# Exploring an antibody interface with a Gluconobacter Hint domain protein

The target sequence comes from a Hedgehog/Intein (Hint) domain-containing protein of Gluconobacter: MAATTITVGDVVKWRGSLHVIAEIQSGNAALCPVFPTRTIRHRADILIEFPDTLHLGLVDGALIRCEPFVFHNACKLTKDGSLSPALLCRMRRAIEREMDARRVEAGVAKYLVR

The starting binder is an antibody Fv: VH: QVQLVQSGAEVKKPGSSVKVSCKASGGSVSDLVISWVRQAPGQGLEWMGWISSKYGTLNYAQKFQGRVIITADESSNTAYMELNSLKSEDTAVYYCAKINTIFFKAIPMFHFYGLDIWGQGTMVTVSS VL: DIVLTQTPLSLPVSLGDQASISCRSSQSLLDDDGENRLHWYLQKPGQSPKLLIYKASNRASGVPDRFSGSGSGTDFTLKISRVEAEDLGVYFCSQGLNPKSITFGAGTKLELK

The two are predicted to dock like this:
């Protein structure tokens, strides 16, 4: 069986939780957590809306938290799906906004530096 | 291979400031995350902060917040650490060191996989 | 802050001995990606520290295979299978689980009997 290539925009599962691959470098991934049910909102959150919720097996109110963290050895991740191009674009923009905000705050968030 | 060369030893009076330089060679300082660590005589290691000029980000240890200024100058390929309001307790060898990490292209984040390249150290003595 | 406790503080050895150094963390160093954010350094007399082991068990470039790291969570061990003269010095463990709070152990001095 040919190996499945993991790429940016893939939805992956690790320890029972979903994540989106935001970037891959040298076998490491930057992952954004997916919250499948509504929770306390964070400024970096974007909503996953229909039809993306249907395609990903999620309910309305699911979120991507656009605060990536580094995952070592991305080959350990299991692909569960992919974002639509439009949702991927929204995620990338949300990541950029959050990084710009943190640059202004002169802070380093845990999800940006580990 | 990247190398880090630091400025020479300094003797300072209490209440003054010191600025230690750390010149990179074999690579651009903009592609490095430079950390500063000090070691008082006969003591262990104490982390002070780091800078990534590529990402425009920096982080100071809480103990030094408000007294330390860490900068990098791409034109001279040099990082700097300035410590203000010096006290005798600040007498130490000050090291710059490169964080062992992987840079992402679009996302300004990195891992801390230890400090893999160290400067030779700069002795700063604070005495009356 | 995460406190790292090294034992022993001094380890007298003969050349050719096996040596074992312990580092215990006040909190788990196991990160979200299943890796431990614990690192080992050797500082030889009059020199800067040098990275030996990163992420508990990975040897840094140029480090001989007689050095090995093990452990997970709160308990970590550095072993030297056959001590050589160039291995003498002070060994530090360090953690960087939160990059805003990097800490070091107090050190273990490996010295001749």

Residues are numbered sequentially along each chain, without an antibody numbering scheme. All structures and binding effects here are computed, and only experiments could confirm them.

In the starting model, the long CDR-H3 loop of VH lies across target strands carrying Glu23, Gln25 and Val70, and reaches a helix at Met99. CDR-H2 meets target Arg103, while the acidic CDR-L1 of VL sits by target Phe69, His72 and Lys76. Each step mutates the incumbent, the best design so far.

## CDR-H3 across the strands and helix

Step 1 is VH P108W, replacing a proline that rests against target Met99. Swapped into the incumbent, the mutation is predicted to impair binding, and it is dropped. The variant has no reliable pose, so its contacts are unknown. Tryptophan may be too bulky, or the loop may need proline's rigidity.

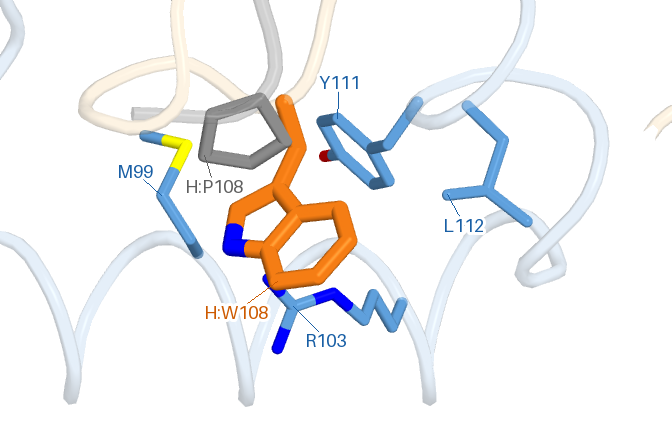
VH P108W is shown with the old side chain in gray, the new one in orange, and target Met99, Arg103, Tyr111 and Leu112 in blue. Throughout, dashed lines are the polar contacts of just the one model drawn; the text follows the consensus of the predictions, so the two can differ.

Step 2 is VH K105N/P108M. Besides Pro108, it changes Lys105, which leans on target Gln25 and hydrogen-bonds through its backbone to target Glu23. Modeling suggests that the binder loses affinity, and the incumbent stays. The pose is again uncertain. Losing the proline could explain both results so far, though the lysine mutation may contribute.

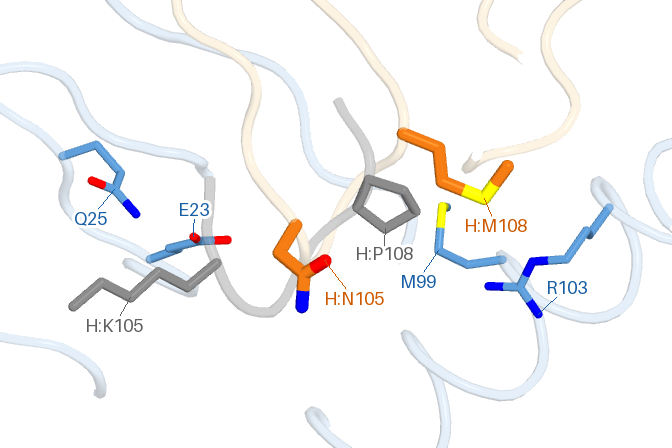
VH K105N/P108M appears beside target Glu23, Gln25, Met99 and Arg103.

Step 3 is VH F103N/I107M. Phe103 only grazes target Gln25, whereas Ile107 sits against target Ala22 and Pro68 and makes a backbone hydrogen bond to Glu23. The computed verdict is detrimental, and neither mutation is kept. No dependable pose emerges, but flexible methionine may fill this spot less snugly than branched isoleucine.

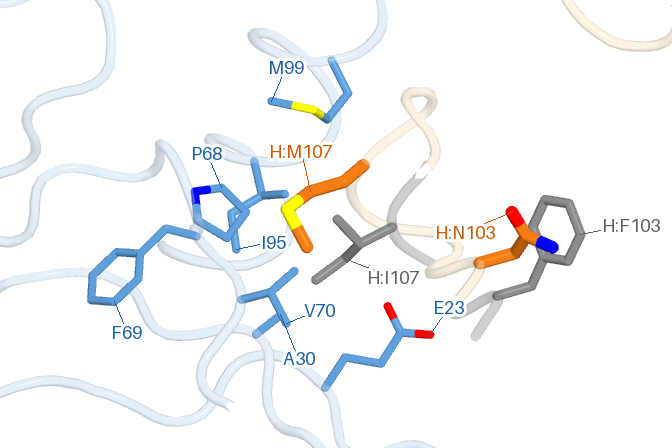
VH F103N/I107M is drawn with target residues including Glu23, Pro68, Ile95 and Met99.

Step 4, VH M109A, trims a side chain lying across target Pro68, Phe69 and Val70. Introduced into the binder, it compromises predicted affinity and is discarded. The model cannot place the variant with confidence. Alanine is probably too small to cover this hydrophobic patch.

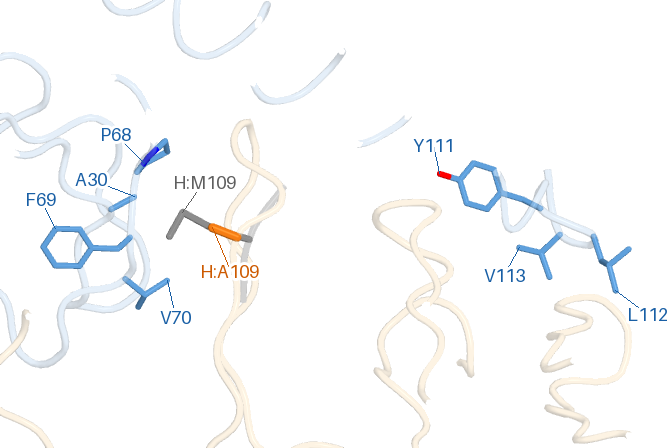
VH M109A is shown with nearby target residues, including Pro68, Phe69 and Val70.

Step 5 is VH F104Y/F112A. Phe104 nestles among target Glu23, Gln25, Asn28, Ala29, Ala30 and Val70, while Phe112 has no lasting contact with the target. Swapped in together, the mutations impair modeled binding, so the starting design remains the incumbent. The pose is unresolved. Tyrosine's hydroxyl might crowd the site, or VH Phe112 might support the loop from within.

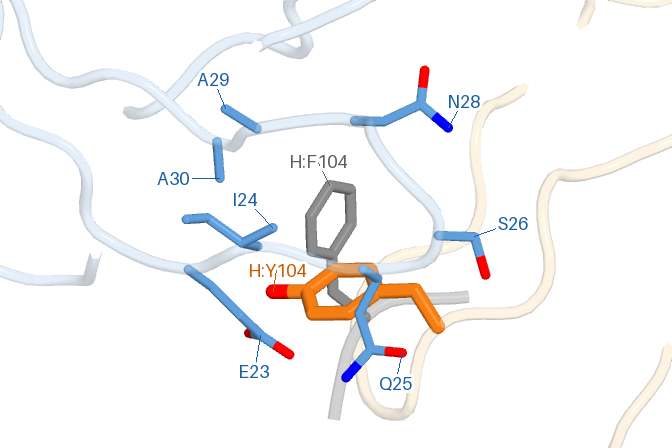
VH F104Y is laid onto the earlier design's pose, near target Glu23, Gln25, Asn28 and Ala30.

## CDR-L1 and the strand around target Phe69

Step 6 combines VH M109L with VL D32P/D33E. VH Met109 covers target Pro68 through Val70. VL Asp32 touches target Phe69 and forms a salt bridge with Arg114. VL Asp33 contacts target Phe71, hydrogen-bonds to the backbone of His72, and bonds through its own backbone to Lys76. Modeling suggests that the binder gains affinity, and this variant becomes the incumbent.

The pose shifts, but VH Leu109 covers the same patch as methionine did. VL Pro32 keeps the contact with target Phe69 and gives up the salt bridge, and both new VL residues make backbone hydrogen bonds to target Trp14. VL Glu33 retains its contacts with target Phe71 and the His72 backbone, now also resting against His72 and forming a salt bridge with Lys76. Meanwhile, VL Glu35 and Lys55 let go of target His72. Glutamate's extra reach may help, but no single mutation can take the credit.

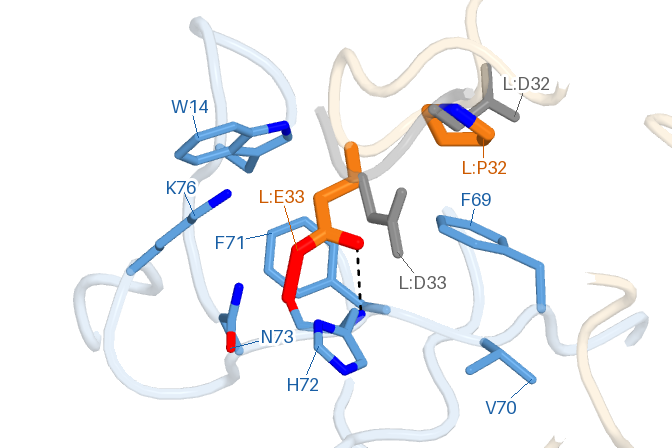
VL D32P/D33E appears with target residues including Trp14, Phe69, Phe71, His72 and Lys76.

## The center and flanks of the VH footprint

Step 7 is VH Y55D/Y113S. These tyrosines lightly brush target Arg103 and His72, respectively. The predicted verdict is strongly detrimental, and the pair is dropped. There is no trustworthy pose, and such faint original contacts do not explain so large a loss.

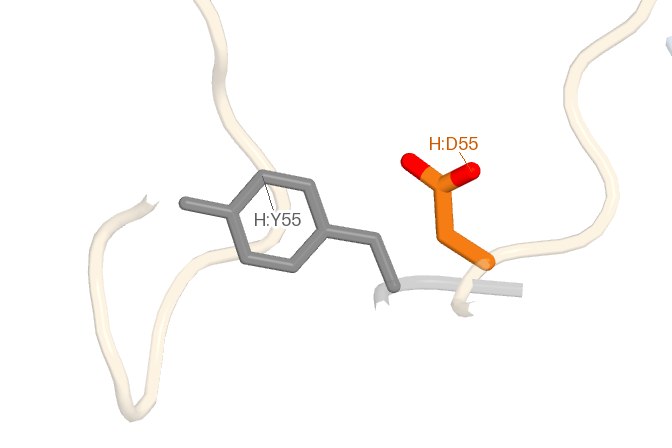
VH Y55D is shown with no target residue close enough to draw.

Step 8 is VH I102T/A106V/I107S. Ile102 skims target Asn28, and the backbones of VH Ala106 and Ile107 bond to target Glu23. In this incumbent, Ile107 also fits against target Ala22, Pro68 and Ile95. Introduced together, the mutations severely compromise predicted affinity and are rejected. No pose is well supported. A small polar serine in a hydrophobic recess is a plausible cause, although the other mutations may share the blame.

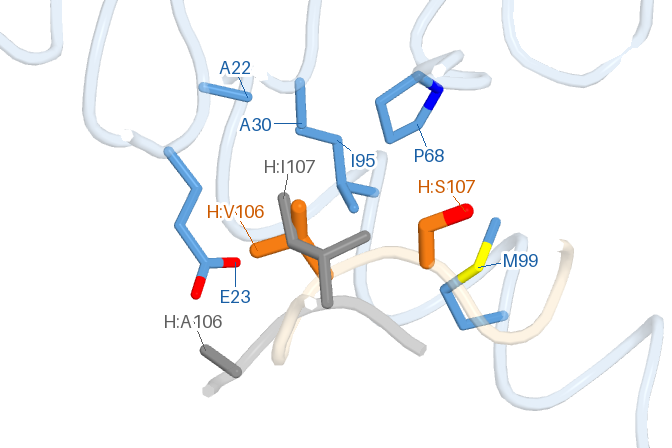
VH A106V/I107S is drawn with target residues including Ala22, Glu23, Pro68 and Ile95.

Step 9, VH F104R, replaces the ring seated among target Glu23, Gln25, Asn28, Ala29, Ala30 and Val70. Swapped into the incumbent, it greatly impairs computed binding, so phenylalanine stays. The variant finds no convincing pose. Even with target Glu23 nearby, the site seems to suit a flat, nonpolar ring better than a flexible, charged side chain.

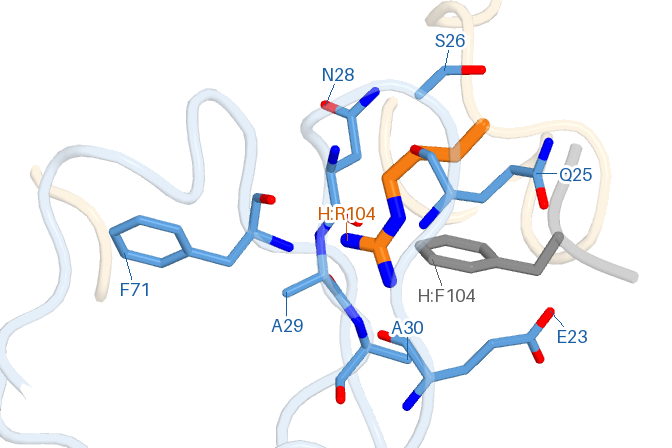
VH F104R is overlaid on the earlier design's pose, among target Glu23, Gln25, Asn28, Ala30 and Phe71.

Step 10 is VH S53D/A106D/L109G. Ser53 has no consistent target contact, Ala106 bonds through its backbone to target Glu23, and Leu109 covers target Pro68 through Val70. Modeling suggests a large loss of affinity, and the incumbent stands. With the pose uncertain, two possible causes remain entangled: glycine strips away hydrophobic cover, and VH Asp106 may repel target Glu23.

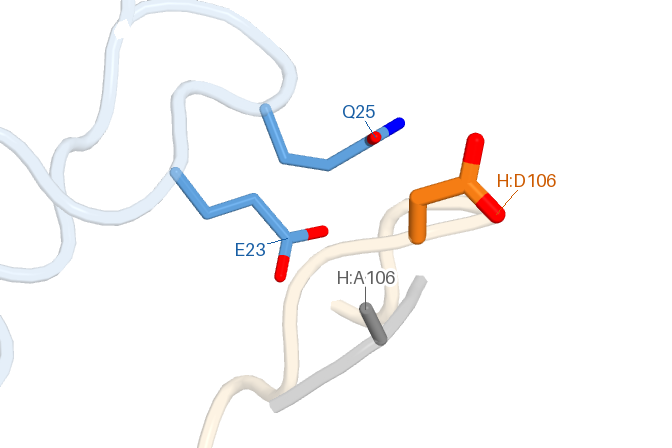
VH A106D is laid onto the earlier design's pose beside target Glu23 and Gln25.

## CDR-H3 beside target His72

Step 11, VH Y113E, changes a tyrosine that makes only glancing contact with target His72. The computed verdict is beneficial, and the mutation joins the incumbent. VH Glu113 now presses against that histidine and hydrogen-bonds to it. VL Glu33 also gains a hydrogen bond to target His72, and VH Ile102 settles against target Asn28. A carboxylate is a good acceptor for histidine's ring NH, so the gain likely comes from turning a loose contact into a specific one.

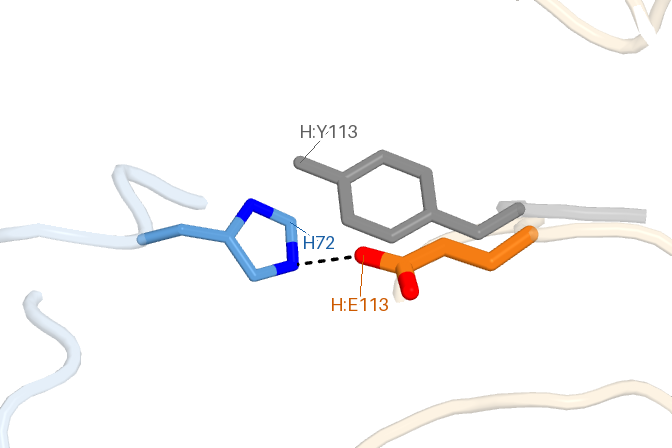
VH Y113E is shown next to target His72.

## CDR-H2 and neighboring loops

Step 12 is VH T57R, at a threonine just brushing target Arg103 and Val108. Introduced into the binder, it compromises modeled affinity and is not kept. VH Arg57 merely grazes target Val108, and a backbone hydrogen bond from VH Tyr55 to target Arg103 is lost. Placing a positive charge near that target arginine may be the problem.

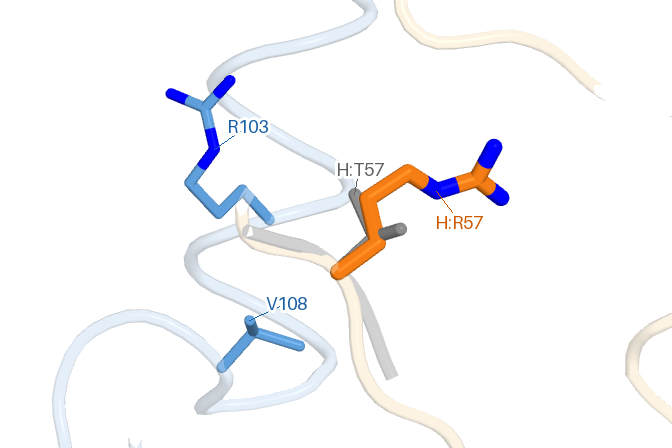
VH T57R appears with target Arg103 and Val108.

Step 13, VH T57R/A106D, changes the same threonine along with the alanine whose backbone bonds to target Glu23. Swapped into the incumbent, the pair is predicted to impair binding severely, and it is discarded. No reliable pose remains. Because T57R alone costs less, the comparison points to additional harm from A106D, plausibly through repulsion from target Glu23.

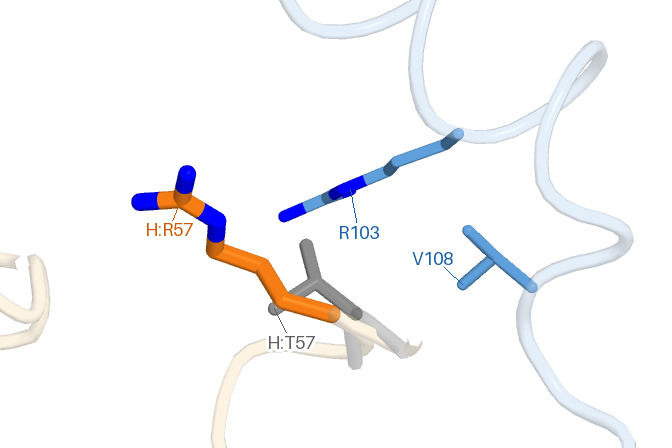
VH T57R is shown near target Arg103 and Val108, with the variant laid onto the earlier design's pose.

Step 14 pairs VH L58Y with VL L30E. VH Leu58 scarcely reaches the target's Ala106, and VL Leu30 has no persistent target contact. Modeling suggests a large gain in affinity, and both mutations enter the incumbent.

VH Tyr58 lies along target Gly107, Val108 and Ala109, while VL Glu30 forms a salt bridge with target Arg15. In CDR-H3, Ile102 picks up target His72 and Ile107 picks up target Met99. A broad ring seems well suited to this stretch of small residues, and the acid complements a positive charge. Either or both could drive the gain.

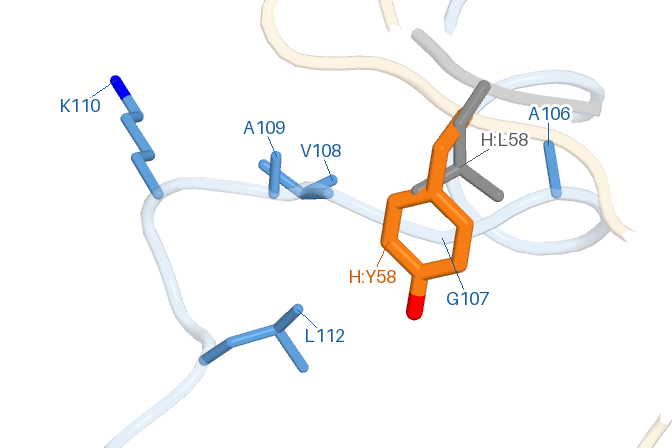
VH L58Y is drawn with target residues including Ala106, Gly107, Val108 and Ala109.

## VH contacts across the site

Step 15 is VH T57R/K105E/A106D. Thr57 now rests against target Arg103, and the backbones of VH Lys105 and Ala106 bond to target Glu23. The predicted verdict is strongly detrimental, leaving the incumbent unchanged. The variant cannot be placed reliably. Adjacent acids near target Glu23 would fit the repulsion inferred earlier, but the effect of K105E itself is not isolated.

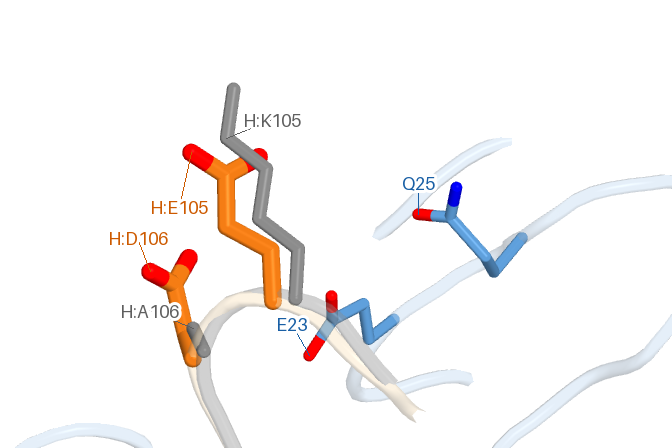
VH K105E/A106D appears beside target Glu23 and Gln25.

Step 16 is VH F104P/L109T/E113V. Phe104 occupies its seat around target Asn28 and Ala30, Leu109 covers target Pro68 through Val70, and Glu113 hydrogen-bonds to target His72. Introduced together, the mutations leave expected affinity badly compromised, and none is retained. The pose is undetermined, but losing an aromatic ring, hydrophobic cover and a hydrogen-bond acceptor at once could account for the result.

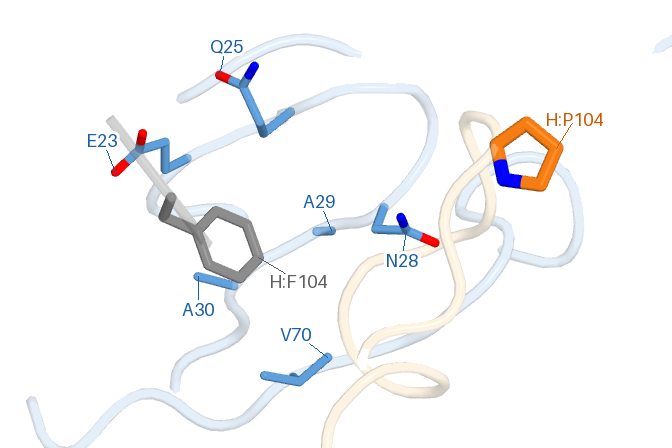
VH F104P is overlaid on the earlier design's pose, with target Glu23, Gln25, Asn28, Ala29, Ala30 and Val70.

Step 17 is VH Y58S/E113D. Tyr58 spans target Gly107 through Ala109, and Glu113 bonds to target His72. Swapped into the incumbent, the pair impairs predicted binding and is dropped.

VH Ser58 only skims target Ala106, and VH Asp113 hardly reaches target His72. Nearby, VH His111 gains a hydrogen bond to that histidine, VH Ile102 moves from it to target Val70, and VH Ile107 loses target Met99. Both replacements appear too short to keep their predecessors' contacts, though their separate costs are unknown.

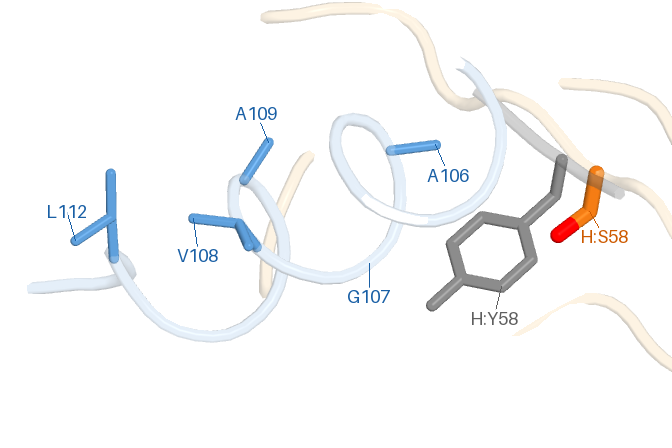
VH Y58S is shown with target Ala106, Gly107, Val108, Ala109 and Leu112.

## The whole interface

The best design overall comes from step 14 and is predicted to bind far better than the start. It carries VH L58Y/M109L/Y113E and VL L30E/D32P/D33E.

Its sequence is: VH: QVQLVQSGAEVKKPGSSVKVSCKASGGSVSDLVISWVRQAPGQGLEWMGWISSKYGTYNYAQKFQGRVIITADESSNTAYMELNSLKSEDTAVYYCAKINTIFFKAIPLFHFEGLDIWGQGTMVTVSS VL: DIVLTQTPLSLPVSLGDQASISCRSSQSLEDPEGENRLHWYLQKPGQSPKLLIYKASNRASGVPDRFSGSGSGTDFTLKISRVEAEDLGVYFCSQGLNPKSITFGAGTKLELK

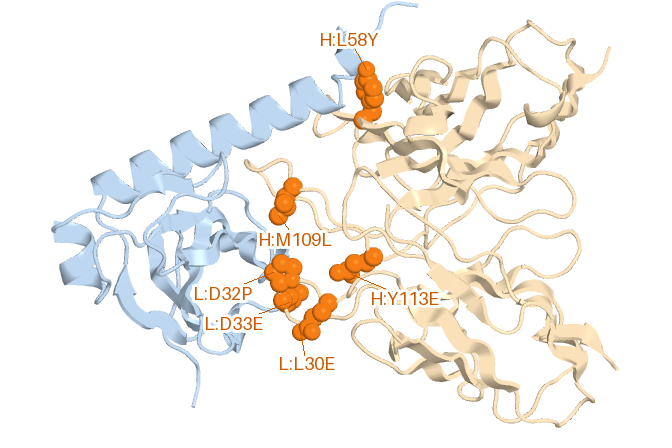
The final complex shows the target in pale blue and the binder in pale orange, with side chains that differ from the start as orange spheres.

The predictions favor a binder that preserves the hydrophobic core of CDR-H3. That means VH Phe104 on the target strands, Ile107 against target Ala22, Pro68, Ile95 and Met99, proline at VH 108, and leucine or methionine at VH 109 over target Pro68 through Val70. The backbone of VH 105 to 107 should stay in place to bond with target Glu23.

Around that core, the predictions favor glutamate at VH 113 facing target His72. With support only from combined mutations, they also favor tyrosine at VH 58 along target Gly107 through Ala109, glutamate at VL 30 opposite target Arg15, and VL Pro32 and Glu33 beside target Phe69 through His72.

The clearest things to avoid in these models are arginine at VH 57 or 104, aspartate at VH 106, tryptophan at VH 108 and alanine at VH 109. More broadly, they favor keeping the nonpolar center covered while giving loosely engaged positions at the rim side chains that reach and complement the target.